Mutating an antibody Fv against a Spizellomyces glutaredoxin domain-containing protein

An arginine near the end of a target helix was the landmark of this site, touched by both chains of the starting antibody. The heavy chain met the loop following it, while the light chain lay across that helix and another near the C-terminus.

Target: MAARYTLYHHPTCSKSINALTHLQTRLQPTSFNAVIYTTTPPTAQTLKEVFALLPKTQLPTAVRPDECSEAERAQVQNGSVDDVVDVVMVDIVKRLQRPILVDWIAGKAAVGRPMDQILELLEENKE

Starting Fv: VH: EVHLVESGGGLVQPGRSLRLSCAASGFTLSSSKMHWVRQAPGKGLEWVSDINPYNGLTGYADSVKGRFTVSRDNAKNSLYLQMNSLRGEDTAIYYCAKSPDSSGHILEIPMDVWGQGTTVTVSS VL: DIQMTQSPILLSASVGDRVTITCRASQSIVKYLNWYQQRTNGSPRLLIYAASKLHSGVPSRFSGSGSGTDFTLTINSLQPDDEADYYCQQDVGLPPLTFGAGTRLEIK

Modelled complex:
Amino acid sequence: MAARYTLYHHPTCSKSINALTHLQTRLQPTSFNAVIYTTTPPTAQTLKEVFALLPKTQLPTAVRPDECSEAERAQVQNGSVDDVVDVVMVDIVKRLQRPILVDWIAGKAAVGRPMDQILELLEENKE
Amino acid sequence: EVHLVESGGGLVQPGRSLRLSCAASGFTLSSSKMHWVRQAPGKGLEWVSDINPYNGLTGYADSVKGRFTVSRDNAKNSLYLQMNSLRGEDTAIYYCAKSPDSSGHILEIPMDVWGQGTTVTVSS
Amino acid sequence: DIQMTQSPILLSASVGDRVTITCRASQSIVKYLNWYQQRTNGSPRLLIYAASKLHSGVPSRFSGSGSGTDFTLTINSLQPDDEADYYCQQDVGLPPLTFGAGTRLEIK
Repeated sequence: MAARYTLYHHPTCSKSINALTHLQTRLQPTSFNAVIYTTTPPTAQTLKEVFALLPKTQLPTAVRPDECSEAERAQVQNGSVDDVVDVVMVDIVKRLQRPILVDWIAGKAAVGRPMDQILELLEENKE
Repeated sequence: EVHLVESGGGLVQPGRSLRLSCAASGFTLSSSKMHWVRQAPGKGLEWVSDINPYNGLTGYADSVKGRFTVSRDNAKNSLYLQMNSLRGEDTAIYYCAKSPDSSGHILEIPMDVWGQGTTVTVSS
Repeated sequence: DIQMTQSPILLSASVGDRVTITCRASQSIVKYLNWYQQRTNGSPRLLIYAASKLHSGVPSRFSGSGSGTDFTLTINSLQPDDEADYYCQQDVGLPPLTFGAGTRLEIK
């Protein structure tokens, strides 16, 4: 049974640890799965699905710019989902920004930089 | 008819230990996030500790970390706060509080039921 | 830690007045903010959760608003029983959960 939420997680990143703590505090354990992408990287197809769920303003932030060439940064800023995935897949361990939360039922995702983007996604039933 | 009743407060010398109890009735204690909140004389509310019903994770305020331990006994439907190495600044009314029972995938955290409090005085 | 700053510390008003109490968080807490009332010699009572949602049994003259860092509690048509201390509290889910220092509301 697939969990409603997936957190793409880095176990030594403080922002990623804070996001995981928030999920553990607020969600039933069966409602989410934490994927440690540094040891169990998602496939390119999975990243295409995830990145397609990000708001347009957040898509470029799903890539760590310090790990990319100038040309690759331009591709990320101006590119499609496929273009951004191609850049990440060159070295997913170094290039994927973390944390990223996906709500598979609502069909939404968020980059947790700042953390409040994840917090807002989790409030979807507040209305 | 949900009730929380704290007990175990009293006068104690600095450096000593005290254990507070919170007896729950009208609900299953392990189905809700439980909290300890204290209030020093003439001061505001200070969150002290909590325990997550799903995974048993505990949280503590920095001022009590390493000295206080929250726990629960489901058979007695009771919450406890073990307070070691007590200091004068721990003098307060200690409240037990619960969050609403959780439904769905999201745990409720606001504290909708509070006990009457039990007073701890740490004085030479 | 997320610090919660309340103002005013002391508020004096008359029955029938509209009063507001403000709370500012040191960083964005989105809408993870609760308001509590504590009457003299009483235990705290939940009024508002999720910044603006009225808790069951709380009179509709109480309302909350805000998001991010700035929040308000409003009491329309103040009643004598509203004399109390009021506290905001963030519950972002990261320890510590923190309260504001409180606002004492006195009825003239």

All structures and binding changes described here were computed, and none was checked by experiment. Numbering is sequential along each chain, and the baseline means the best design up to that point.

Design 1. Heavy-chain I106L and P110E were made together in CDR-H3. Ile106 had only grazed the target's Arg26, Leu27 and Leu122, and Pro110 had no lasting contact. With both applied, predicted binding went up. Leu106 settled against Leu27, Asn125 and Lys126, and Glu110 formed a salt bridge with Lys126. Better fit or charge pairing could have been responsible, but neither mutation was tested alone. Both entered the baseline.

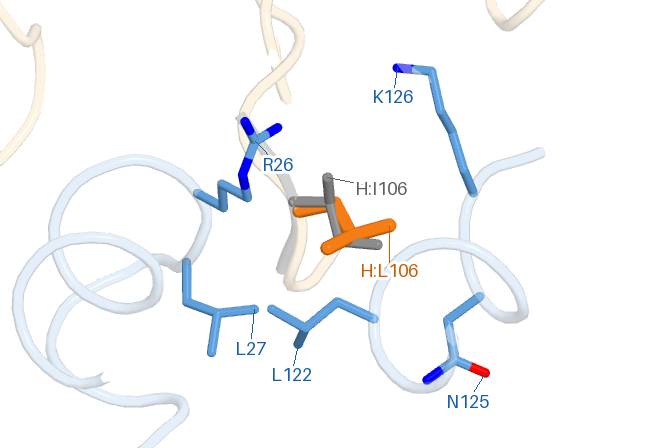
Heavy-chain I106L near target Arg26, Leu27, Leu122, Asn125 and Lys126, with the old side chain gray, the new one orange and target residues blue. Each close-up shows one of several predicted models, with close polar atoms joined by dashes; the discussion ignores those that don't recur across predictions.

Design 2. Heavy-chain L107F was paired with light-chain S28K in CDR-L1. Leu107 had rested against the target's Arg26, sharing a backbone hydrogen bond with it, and Ser28 had hydrogen-bonded to Asp116. Against the baseline, the pair likely lost on binding. Phe107 kept the backbone bond and spread from Thr25 to Gln28, while Lys28 touched Asp116 without forming a salt bridge. The ring's bulk or the lost serine bond may have outweighed the broader contact.

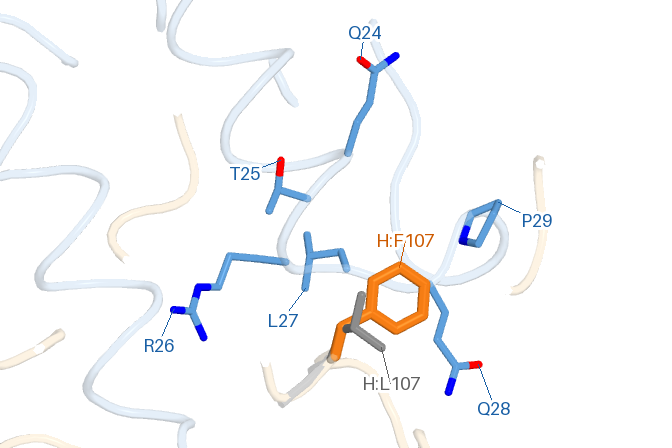
Heavy-chain L107F beside target residues Gln24 through Pro29.

Design 3. Heavy-chain L107E put an acid in place of the leucine lying against the target's Arg26. When it was modeled, the complex was greatly destabilized. Glu107 kept the backbone bond and side-chain contact but made no salt bridge with the arginine, and heavy-chain Glu108 and Glu110 lost theirs to Lys126. Another negative charge in this acidic stretch probably unsettled the loop.

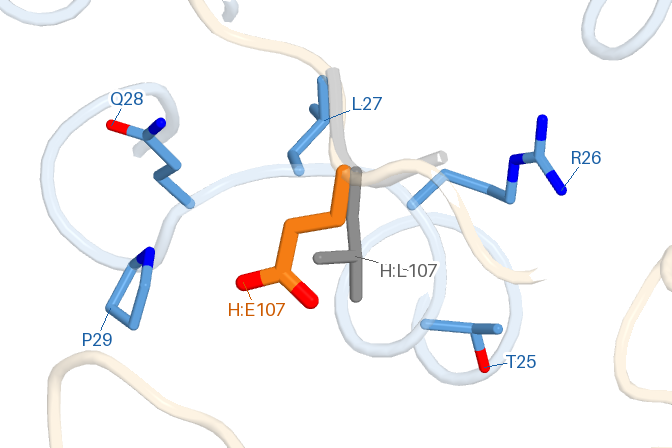
Heavy-chain L107E beside target residues Thr25 through Pro29.

Design 4. Heavy-chain L107D replaced the same leucine, on target Arg26, with a shorter acid. The variant was predicted to bind much worse. It could not be placed reliably on the target, so its contacts were unknown. As with glutamate, a carboxylate seemed a poor substitute for a nonpolar side chain here.

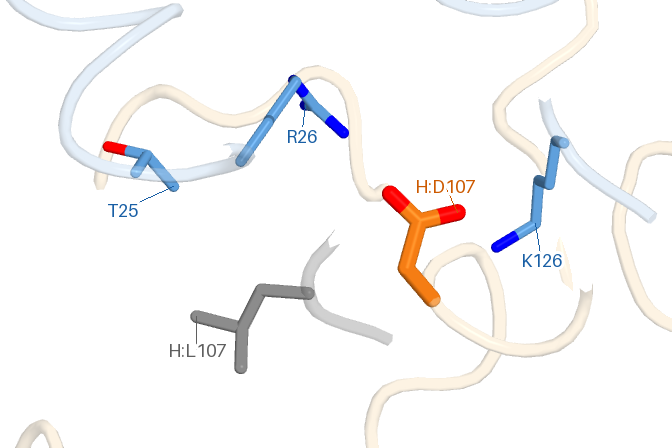
Heavy-chain L107D, laid onto the baseline's pose, with target Thr25, Arg26 and Lys126.

Design 5. Light-chain V92P altered a CDR-L3 valine that touched the target's Leu119 and hydrogen-bonded through its backbone to His22 and Arg26. Following this mutation, the Fv was expected to bind far less tightly. No trustworthy arrangement of the complex emerged. Proline restricts the backbone and lacks an amide hydrogen, so it plausibly disrupted a loop that bound through its main chain.

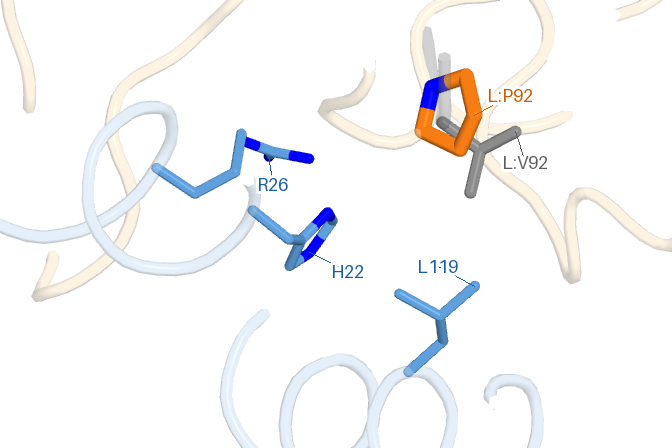
Light-chain V92P with target His22, Arg26 and Leu119.

Design 6. Light-chain G93P changed the neighboring glycine, which only brushed the target's Arg26. With it applied, computed binding went down sharply. Pro93 gained contact with His22 and Thr25, but light-chain Val92 lost its backbone bonds to His22 and Arg26. Glycine's flexibility had probably allowed its neighbor to make those bonds.

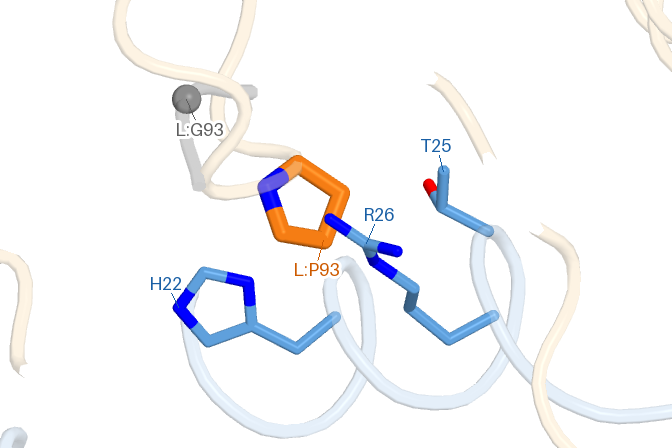
Light-chain G93P with target His22, Thr25 and Arg26.

Design 7. Light-chain D91E and L94V came together in CDR-L3. Asp91 had made a backbone hydrogen bond to the target's Arg26, and Leu94 had leaned on Thr21 and His22. The pair likely lost to the baseline on binding. Glu91 formed a salt bridge with Arg26, but the backbone bonds to that arginine from light-chain positions 91 and 92 disappeared, and the shorter Val94 reached only Thr21. Either loss could have outweighed the new ion pair.

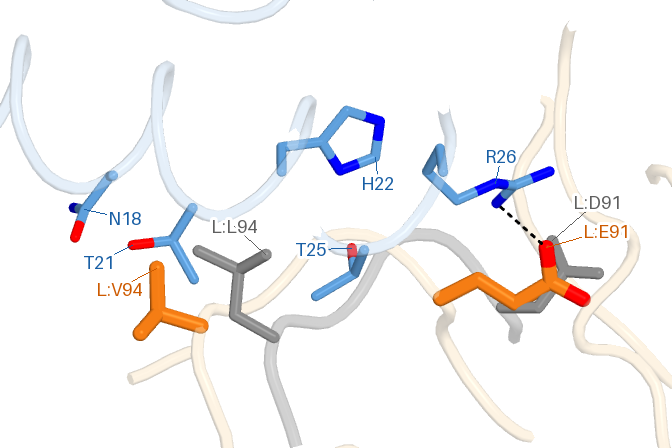
Light-chain L94V and D91E with target Asn18, Thr21, His22, Thr25 and Arg26.

Design 8. Light-chain Y32I removed a CDR-L1 tyrosine that lay against the target's Arg26, Leu119 and Glu123 and hydrogen-bonded to the backbone of the latter two. In the model, the complex was destabilized. Ile32 still touched Leu119 and Glu123 but gave up Arg26 and the hydrogen bonds. Nonpolar bulk alone apparently could not replace a long aromatic side chain tipped with a hydroxyl.

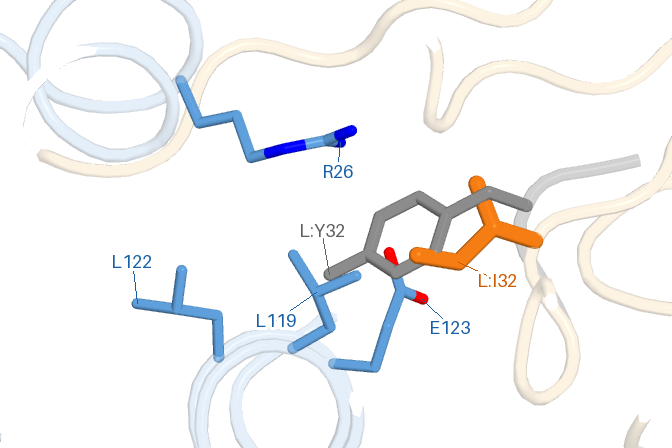
Light-chain Y32I with target Arg26, Leu119, Leu122 and Glu123.

Design 9. Heavy-chain L107K brought a positive charge to the leucine position against the target's Arg26. This variant was predicted to bind much worse. Lys107 held on to Arg26 and added Thr25, but heavy-chain His105 lost its backbone bond to Gln28, Leu106 left Asn125, and Glu110 lost its salt bridge. Since both signs of charge had fared badly, the position seemed to need an uncharged side chain.

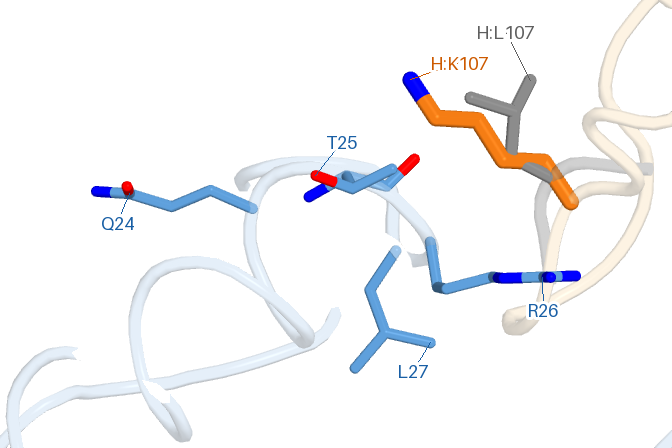
Heavy-chain L107K beside target Gln24, Thr25, Arg26 and Leu27.

Design 10. Light-chain S28Y and L94M changed the serine bonded to the target's Asp116 and the leucine resting on Thr21 and His22. Following these mutations, the Fv was expected to bind less tightly. Tyr28 lay against Asp116 and Glu120 and hydrogen-bonded to Glu120 instead, while Met94 kept only Thr21. Light-chain Val30 also left Asp116, and Val92 lost its bond to Arg26. The light chain may have been seated less well, though the cause could not be pinned on either mutation.

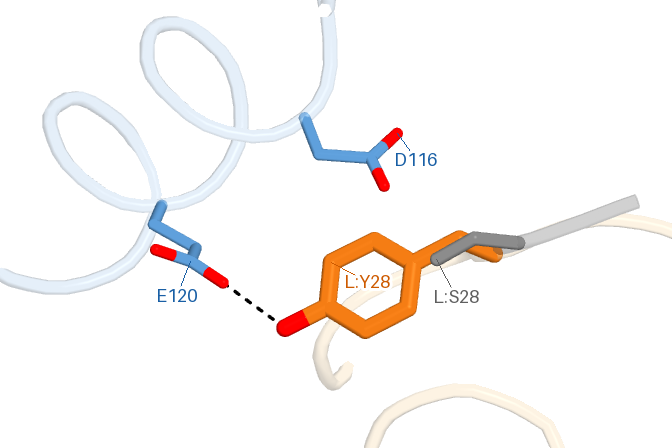
Light-chain S28Y with target Asp116 and Glu120.

Design 11. Light-chain Y32T put a small polar residue in place of the tyrosine spanning the target's Arg26, Leu119 and Glu123. With it applied, predicted binding fell steeply. The model found no dependable placement for the Fv. Threonine has a hydroxyl but, like isoleucine, was presumably too short to bridge the two helices.

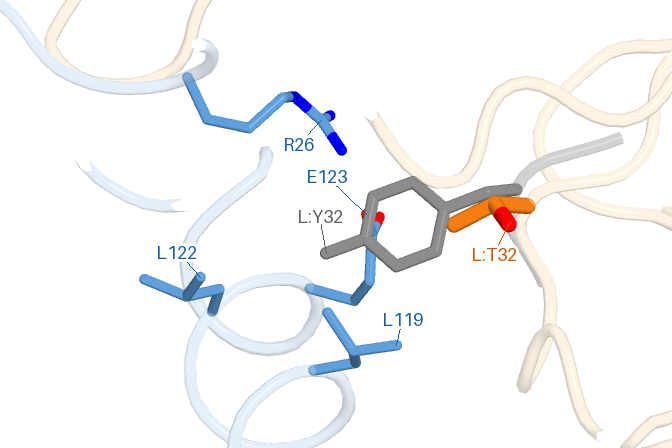
Light-chain Y32T with target Arg26, Leu119, Leu122 and Glu123.

Design 12. Heavy-chain E108Y replaced a CDR-H3 glutamate that formed a salt bridge with the target's Lys126. Against the baseline, it likely won on binding, and by a wide margin. Tyr108 had no persistent target contact, and heavy-chain Glu110 lost its salt bridge too. Light-chain Tyr32 and Lys53 now lay against Lys126, and heavy-chain Leu107 reached Thr25. These contacts did not readily explain so large a gain, although reduced charge crowding or a better-supported loop might have. The mutation joined the baseline.

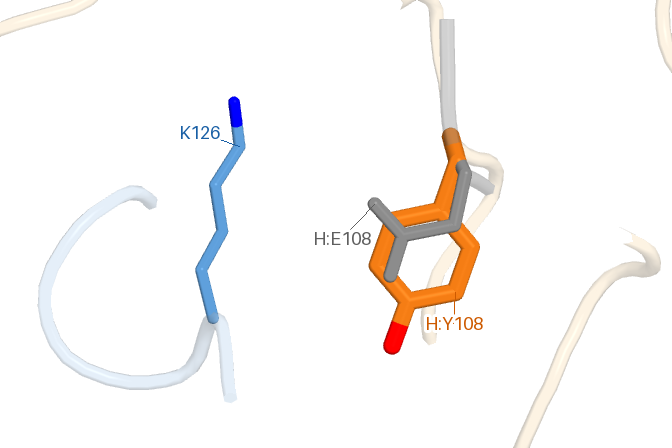
Heavy-chain E108Y with target Lys126.

Design 13. Heavy-chain K33Y changed a CDR-H1 lysine that made only glancing contact with the target's Thr25. When it was modeled, the complex was stabilized. Tyr33 rested on Thr25 and hydrogen-bonded to its backbone, and heavy-chain Asn55 gained a bond to the backbone of Gln24, although CDR-H3 shed some contacts. Carbonyls at a helix end are often free to accept hydrogen bonds, and tyrosine probably suited this one by supplying both a donor and a flat packing surface. It was carried forward.

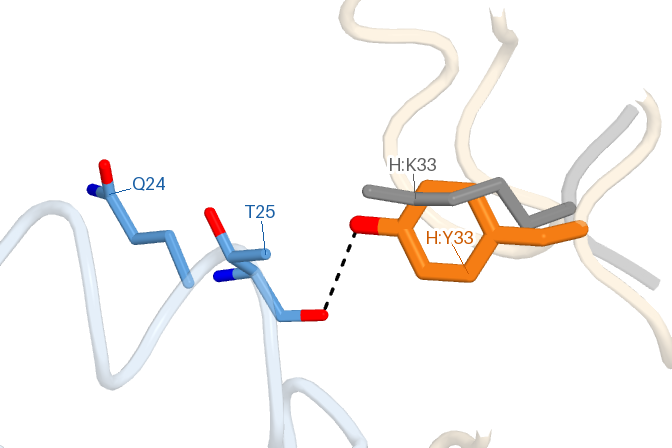
Heavy-chain K33Y with target Gln24 and Thr25.

Design 14. Heavy-chain N52L, in CDR-H2, was combined with light-chain L94S. Asn52 had hydrogen-bonded to the backbone of the target's Gln24, and Leu94 had covered Asn18, Thr21 and His22. The variant was predicted to bind worse. Both new residues scarcely reached the target, and heavy-chain Asn55 lost its bond to Gln24 as well. Leucine's side chain cannot donate a hydrogen bond and serine offers little packing surface, so either could have been responsible.

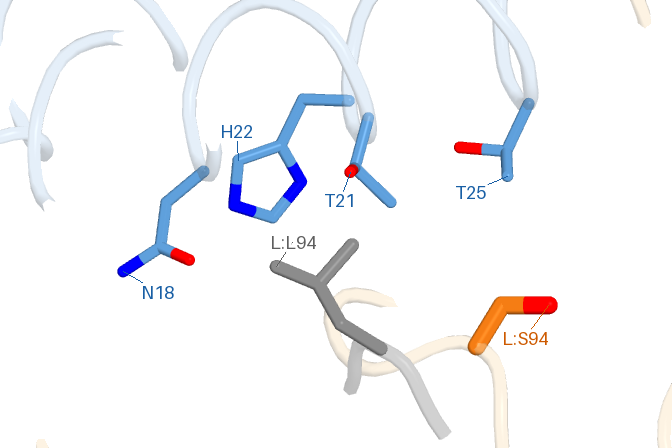
Light-chain L94S with target Asn18, Thr21, His22 and Thr25.

Design 13 was the best overall, carrying heavy-chain K33Y, I106L, E108Y and P110E with an unchanged light chain. It was predicted to bind far better than the starting Fv, and its interface was modeled with confidence.

Final Fv: VH: EVHLVESGGGLVQPGRSLRLSCAASGFTLSSSYMHWVRQAPGKGLEWVSDINPYNGLTGYADSVKGRFTVSRDNAKNSLYLQMNSLRGEDTAIYYCAKSPDSSGHLLYIEMDVWGQGTTVTVSS VL: DIQMTQSPILLSASVGDRVTITCRASQSIVKYLNWYQQRTNGSPRLLIYAASKLHSGVPSRFSGSGSGTDFTLTINSLQPDDEADYYCQQDVGLPPLTFGAGTRLEIK

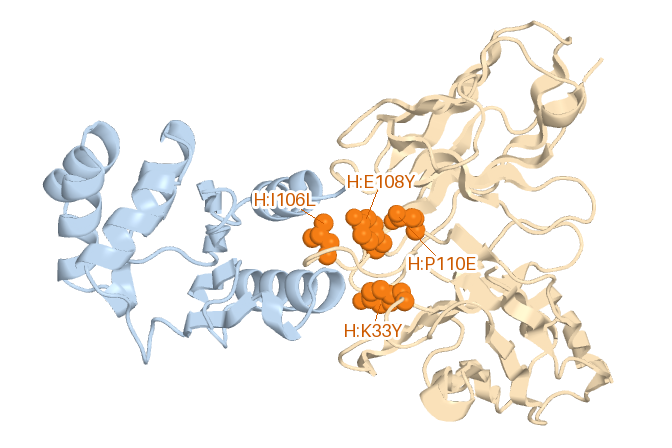
The final complex, with the target pale blue, the Fv pale orange and side chains that differ from the start as orange spheres.

The predictions favored a binder that surrounded the target's Arg26 and hydrogen-bonded to the backbone around it. In the heavy chain, that meant leucine at 107, tyrosine at 33 against Thr25, and asparagines at 52 and 55 bonding to Gln24, with His105 pairing with the backbone of Gln28. Tyrosine was preferred to glutamate at 108, apparently for indirect reasons. Leu106 and Glu110 were supported only as a pair, and of the two only Leu106 still touched the target at the end.

In the light chain, the predictions favored tyrosine at 32, reaching from Arg26 to Leu119 and Glu123, and an Asp91-Val92-Gly93 backbone free to bond with Arg26. Ser28 and Leu94 also looked worth keeping, though they were only changed alongside other residues. The clearest things to avoid were charge at heavy-chain 107, proline at light-chain 92 or 93, and short side chains at light-chain 32. Salt bridges were a poor guide, since the largest predicted gain came as those to Lys126 were lost.